Side-chain preferences of a minibinder against an extradiol dioxygenase

The surface that the binder covers on this extradiol dioxygenase from Rugosimonospora is built mostly from beta strands, with loops and a short helical segment alongside. It presents a mixture of hydrophobic and charged side chains to a helical minibinder of 70 residues. All structures and binding outcomes here are computed, and none is measured.

Target sequence: MVDLKLYGIRLRVNEPGRPFRFYRDAMGLTSRAGREDEEFALFVDSEGTGVELVSHREDRQDAAQGRPADHTTLIFDTTNVHDKLSALREWGAEVVDEPTDIVPLGVRIARLRDPAGNLIELRQKLT

Starting binder sequence: SPFANIGERYKTPEEALANIENVVDAYKKFGLSYDQGLFLKYAVIYLKKQLKDSSASVRKKAAELLKQIQ

In silico complex, binder last:
């Protein structure tokens, strides 16, 4: 049984307006939340797959620690972040952030890199 | 929005501030996501109101959190 659902991707952007208008007007995605003057937005395609746009200080913090900023994150929903992360670690995934609960948002998040170095976020809804 | 009513979501300002801090800590660890950004947008509005709370500890904590978000 596949225990992963691709939620979508998160794109780091350097400014709110121009990237927002690109995805809304040129790509034709539906804006589900956020406005063109905000630091975050959520678009969806015709199947409901998400494209998040974010611009924030996190990239600066990563650079200050010597970690390269990741511009694209693949985001998957799973029913059990701990089990999935354990399985992926046996396949050589590099764990970036161990599972952490963000109670006000009702989620458990972990981050890892695939063997090619791409950033992946695993999300579990807390019940 | 599920995050629009932070003042109604928690029983006390102390509880609200603790939950806001949890999201701020997650922001420092993972960076901004849509859900974090949306929550923090409403948190800033709430925190600014708490700068006038009768409790000195609430006022101080609210100011500290605002510095970390802004």
């Amino acid at each position: 049984m596949v225990d992963l659902k691709l939620y979508g991707i998160r794109l780091r952007v350097n400014e709110p307006g121009r990237p927002f208008r690109f995805y809304r007007d040129a790509m034709g995605l539906t804006s589900r939340a956020g406005r063109e003057d905000e630091e975050f937005a959520l678009f969806v395609d015709s199947e409901g797959t998400g494209v998040e746009l974010v611009s924030h200080r996190e990239d600066r913090q990563d650079a200050a620690q010597g970690r390269p900023a990741d511009h694209t994150t693949l985001i998957f929903d799973t029913t059990n972040v701990h089990d999935k992360l354990s399985a992926l670690r046996e396949w050589g995934a590099e764990v970036v952030d161990e599972p952490t609960d963000i109670v006000p948002l009702g989620v458990r998040i972990a981050r890892l890199r695939d063997p090619a170095g791409n950033l992946i976020e695993l999300r579990q809804k807390l019940t | 929005s599920p995050f629009a009513n932070i003042g109604e979501r928690y029983k006390t300002p102390e509880e609200a501030l603790a939950n806001i801090e949890n999201v701020v800590d997650a922001y420092k660890k993972f960076g901004l996501s849509y859900d974090q950004g949306l929550f923090l947008k409403y948190a800033v509005i709430y925190l600014k109101k708490q700068l006038k709370d009768s409790s000195a500890s609430v006022r101080k904590k609210a100011a500290e959190l605002l510095k970390q978000i802004q």

Initially, the binder's first helix runs past target I102 and P104, while its second spans target F40 and L105. Each candidate is made from, and compared with, the parent sequence, meaning the best design so far.

The first candidate combines A26R, F30L and L38D, which together are predicted to be severely detrimental to binding. In the parent sequence, binder A26 rests on target I102, binder F30 on target D97, T100, I102 and R111, and binder L38 on target F40. The candidate cannot be placed reliably on the target. Introducing charges at two hydrophobic contacts while removing a ring may explain this, but the effects cannot be separated.

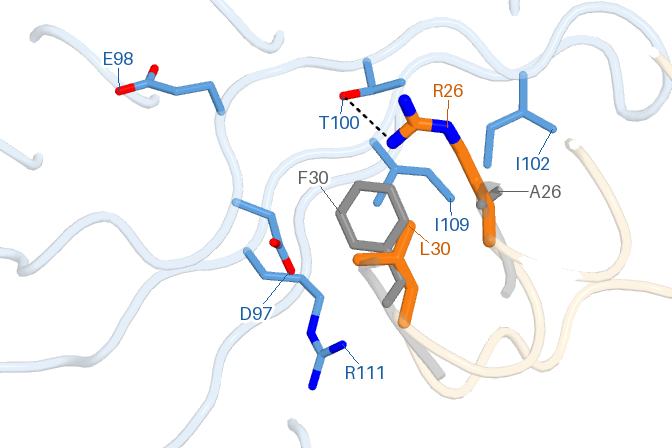
F30L and A26R near target D97, T100, I102 and R111, with old side chains in gray, new ones in orange and target residues in blue. The close-ups each come from a single predicted structure, whose polar contacts are dashed; only those that persist from model to model count as bonds in the text.

Following N22Q, in the first helix, predicted affinity increases, and the edit is retained. Like asparagine, glutamine hydrogen bonds to the backbone of target V103 and lies against target P104. Elsewhere, binder V23 gains contact with target L105, and binder Q68 loses a backbone hydrogen bond to target R57. These small changes do not clearly explain the gain.

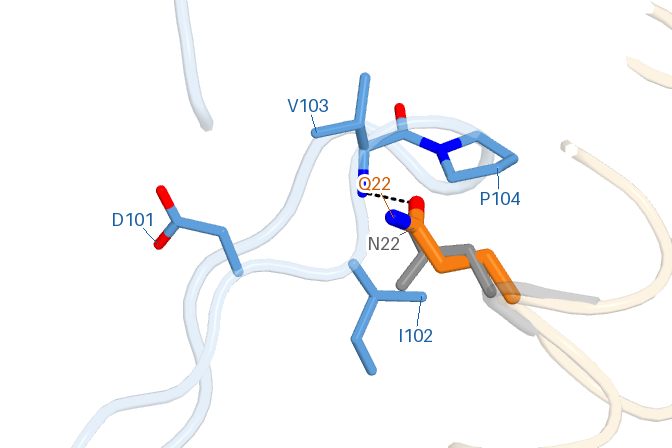
N22Q beside target V103 and P104.

With Q22M, V23G, L32I and Q36M, the computed binding outlook is positive, and all four are carried forward. Binder M36, in the second helix, packs against target L105, which glutamine only grazed. Binder M22 keeps target P104 but gives up the hydrogen bond, binder G23 retains only a glancing contact with that proline, and binder loop residue I32 keeps target V54 while leaving E39. Binder R9 and K29 also lose hydrogen bonds. The hydrophobic pairing of methionine with leucine may outweigh these losses, although no edit is isolated.

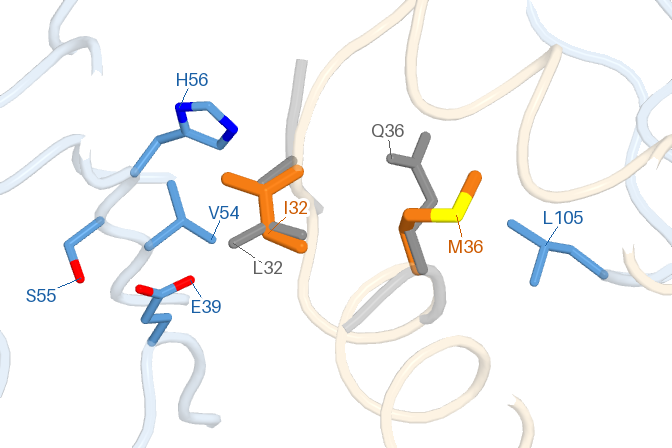
L32I and Q36M with target E39, V54 and L105.

Taken together, G23V, Y34K and K41D appear to disfavor binding in the model and are discarded. Binder V23 recovers target P104 and L105. In the second helix, however, binder Y34 had contacted target A33, F40, A41, L42 and E52, with a backbone hydrogen bond to the last, and lysine keeps only A33 and F40. Binder D41 loses the salt bridge that lysine made with target E38, and the whole binder shifts. Both the lost ring and the reversed charge are plausible causes.

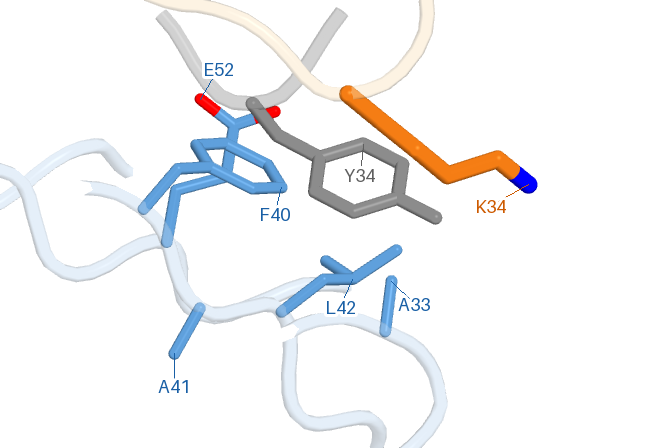
Y34K among target A33, F40, A41, L42 and E52.

For binding to the target, the set F3Y, A26L, Y27E and F30K is predicted to be strongly detrimental. In the parent sequence, binder F3, A26 and Y27 meet target L105, I102 and H56, respectively, and binder F30 occupies a site that includes target I102, I109 and R111. No dependable complex emerges for the candidate. A lysine might be poorly tolerated beside those isoleucines and the arginine, though the other edits could contribute.

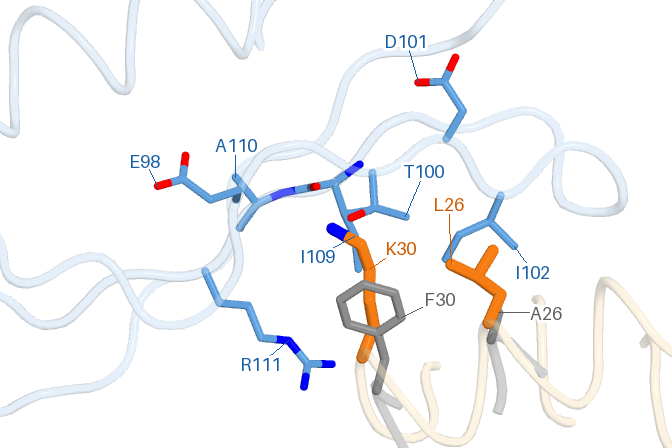
F30K and A26L, overlaid on the parent pose, near target I102, I109 and R111.

Modelled affinity decreases sharply following F30Y, D35E, M36Q and K41R. Binder Y30 adds a hydrogen bond to target T100, binder E35 forms a salt bridge with target R123, and binder Q36 still meets target L105. Binder R41 keeps the salt bridge to target E38 but no longer lies against F40, while binder N19, Y27 and S33 also lose contacts. The new polar bonds may fail to repay the lost packing and the cost of shedding water.

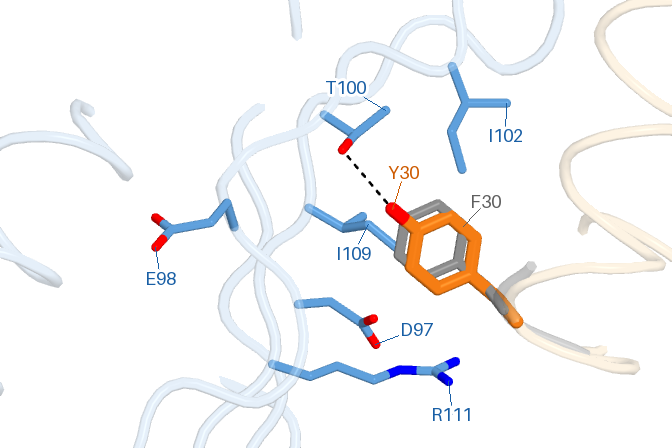
F30Y beside target D97, T100, I102, I109 and R111.

The predicted outlook for Y34F is neutral, so the parent sequence stands. Phenylalanine preserves the contacts with target A33, F40, A41, L42 and E52, including the backbone hydrogen bond, although binder Y27 leaves target H56. The hydroxyl of binder Y34 therefore seems dispensable.

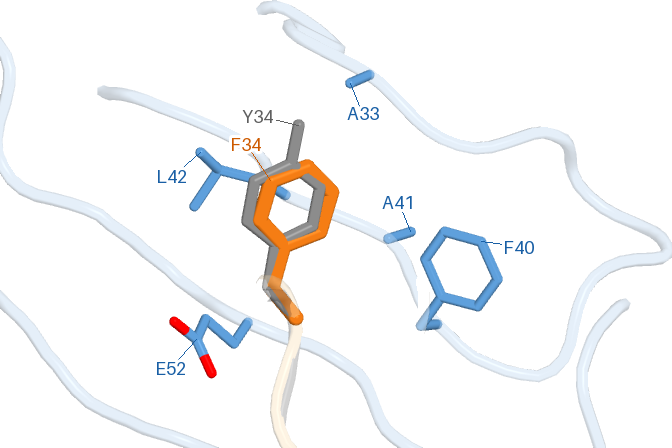
Y34F among target A33, F40, L42 and E52.

On its own, A4E appears binding-neutral in the model and is not retained. Neither alanine nor glutamate makes lasting contact with the target from this binder loop, so the added charge probably stays in solvent.

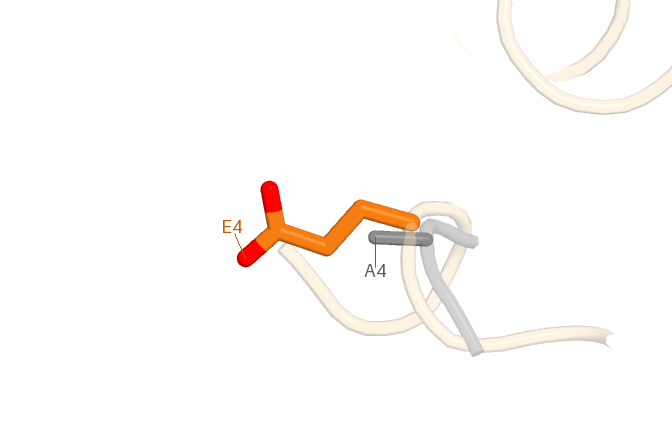
A4E, with no target residue near enough to be drawn.

The edit M36K is predicted to be highly detrimental to binding. Binder M36 lies against target L105, whereas the lysine candidate has no reliable placement. Lysine is similarly long and flexible, which suggests that its charge is the difficulty beside a leucine that also accommodates neutral glutamine.

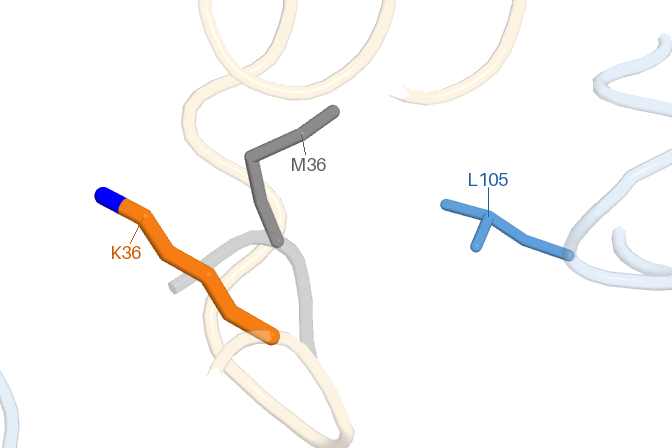
M36K next to target L105.

Following F39L, in the second helix, expected affinity decreases. Leucine still reaches target P104 and L105, and binder D35 gains contact with the latter, but binder N19 leaves target P104 and binder Y27 leaves target H56. A broad aromatic face may cover the proline and leucine better than a branched chain does.

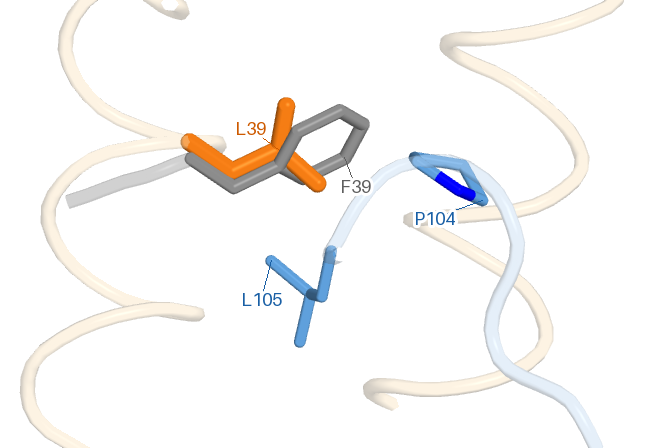
F39L facing target P104 and L105.

For G37Y, also in the second helix, the computed outlook is positive, and the candidate becomes the parent sequence. Glycine scarcely reached target F40, whereas tyrosine lies across target A33, G34, E38 and F40 and hydrogen bonds to E38. The ring apparently fills unused space where a target loop joins its strands. Binder Y27 also exchanges target H56 for hydrogen bonds to target E39 and R57.

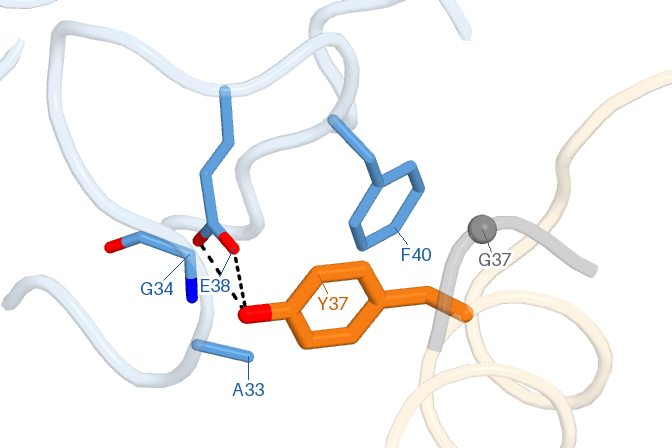
G37Y with target A33, G34, E38 and F40.

Taken alone, N19F appears neutral for predicted binding and is not kept. Both side chains meet target P104 from the binder's first helix. Binder M22 and D35 gain contacts with target V103 and L105, respectively, yet neither these nor the new ring bring an evident benefit.

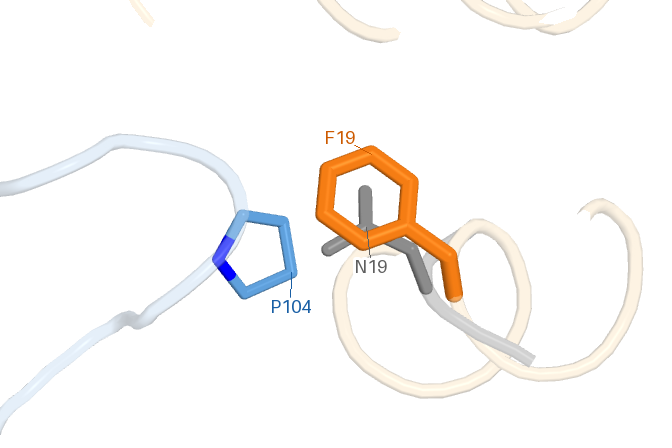
N19F next to target P104.

The combination G23N, F30S and Y37F is predicted to be very detrimental to binding. It enlarges the binder glycine beside target P104, removes the ring lying on target I102 and I109, and deletes the hydroxyl available to target E38. Any of these could matter, and without a trustworthy complex the new contacts cannot be assessed.

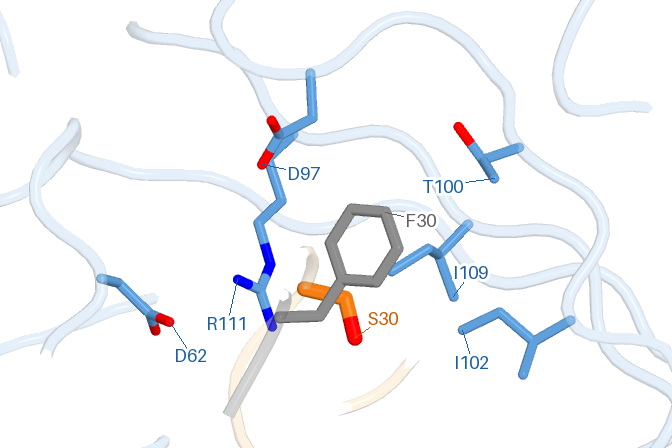
F30S, overlaid on the parent pose, near target T100, I102, I109 and R111.

Computed affinity falls steeply after N19S, K28S, I32G and Q68N. Binder I32 had packed against target E39, F40 and V54, whereas glycine offers only a backbone hydrogen bond to target R10. Binder S19 hardly reaches target P104, and binder positions 28 and 68 have little or no contact before or after. Lost hydrophobic packing and a more flexible loop are a reasonable but unisolated explanation.

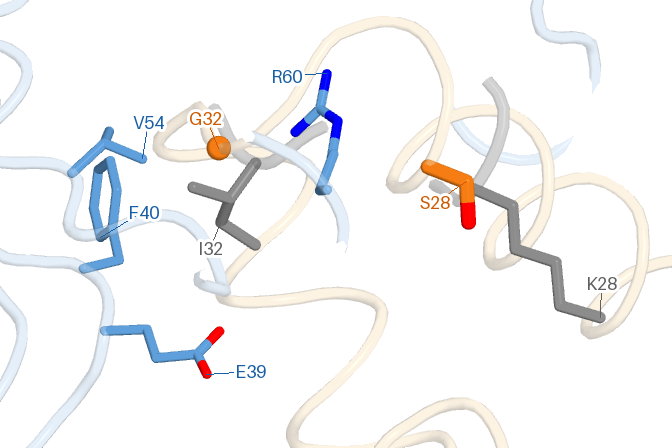
I32G and K28S with target E39, F40, V54 and R60.

The modelled outlook for F30L alone is negative. Leucine keeps target I102 and R111, including the backbone hydrogen bond to the arginine, but loses target D97, T100 and I109. The site seems to need the reach of the phenyl ring as well as its hydrophobicity.

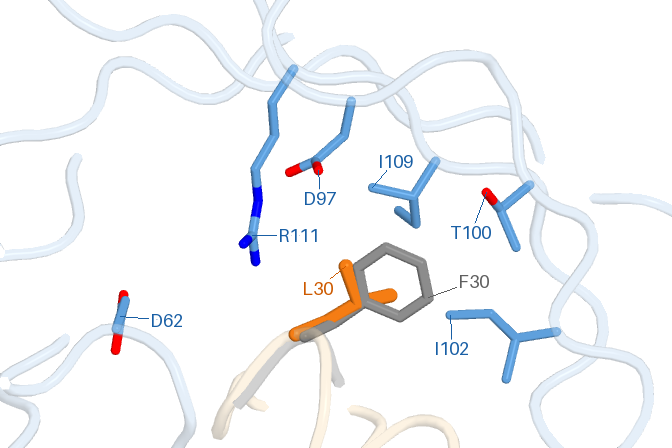
F30L beside target D97, T100, I102, I109 and R111.

Together, Y10F, F39Y and K52R appear to favor binding in the prediction, and all three are retained. Binder positions 10 and 52 make no persistent target contact in either form, and binder Y39 covers target P104 and L105 as phenylalanine did. Binder D35 gains contact with target L105, and binder K41 gains a salt bridge to target E38. Only F39Y lies at the interface, but the other edits could act through the binder's fold.

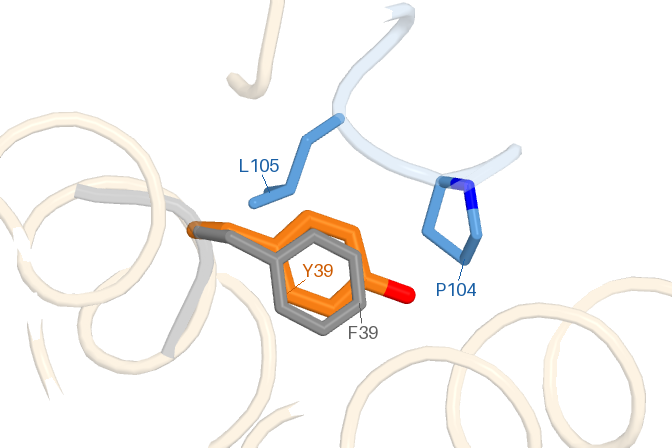
F39Y facing target P104 and L105.

For binding to the target, Y39L is predicted to be detrimental. Leucine touches the same target residues, P104 and L105, so the contacts alone do not explain the decline. Its agreement with F39L nevertheless suggests a preference for an aromatic ring, a common partner for proline.

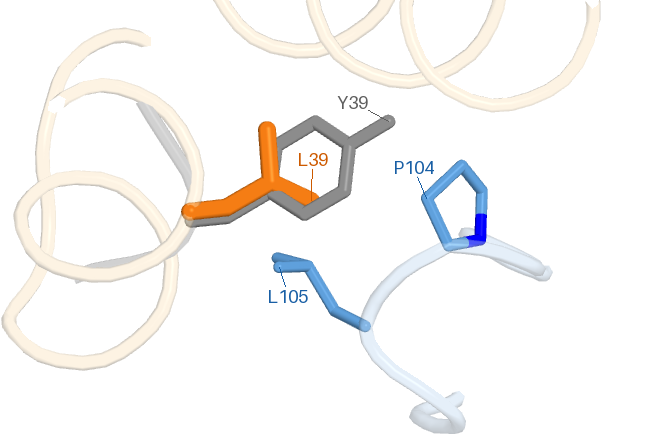
Y39L facing target P104 and L105.

Following Y37I, predicted affinity decreases greatly. Isoleucine retains target F40 but loses A33, G34 and E38, along with the hydrogen bond, and binder Y27 and I32 both leave target E39. A shorter, branched side chain apparently cannot span the surface that tyrosine covers.

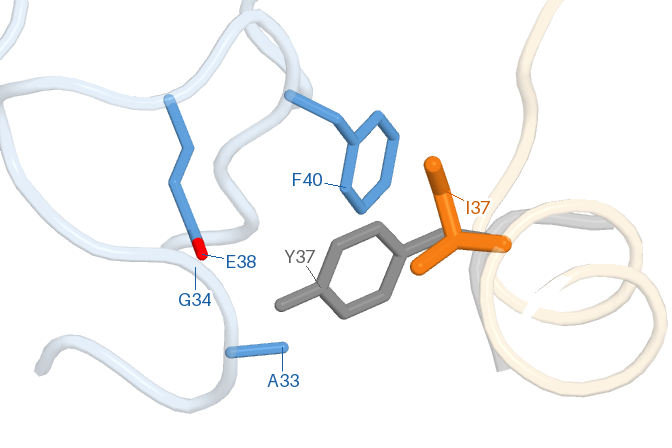
Y37I with target A33, G34, E38 and F40.

For Y27D, in the first helix, the computed outlook is neutral, and the edit is not adopted. Tyrosine lay against target E39 and hydrogen bonded to it, whereas aspartate has no stable target contact. That interaction seems to contribute little, perhaps because water can replace it.

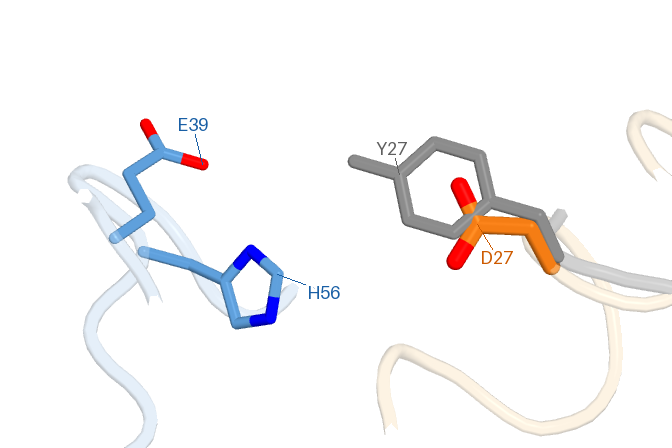
Y27D near target E39 and H56.

The best design overall is the candidate that introduced Y10F, F39Y and K52R. Relative to the start, it also carries N22M, V23G, L32I, Q36M and G37Y. It is predicted to bind far better than the starting binder, with a confidently modelled interface.

Final binder sequence: SPFANIGERFKTPEEALANIEMGVDAYKKFGISYDMYLYLKYAVIYLKKQLRDSSASVRKKAAELLKQIQ

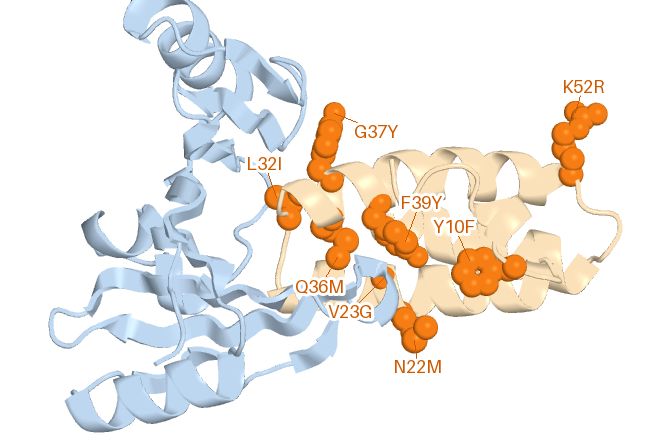
The final complex, with the target in pale blue, the binder in pale orange and side chains that differ from the start as orange spheres.

The predictions favor a binder that lays aromatic rings on three parts of this target. Phenylalanine at binder position 30 suits the site formed by target D97, T100, I102, I109 and R111. Around target A33 and F40, either tyrosine or phenylalanine serves at binder position 34, and tyrosine at position 37 adds both packing and a hydrogen bond to target E38. Over target P104 and L105, binder position 39 favors tyrosine or phenylalanine. With less certainty, because the evidence comes mainly from combined edits, the predictions also favor binder M36 against target L105, binder I32 against target V54 and binder K41 opposite target E38.

They disfavor leucine at binder positions 30 and 39, isoleucine at 37 and lysine at 36, and they give little reason to trade packing for extra polar bonds. Binder positions 4, 19 and 27 tolerate the single edits tried there with little predicted change in binding.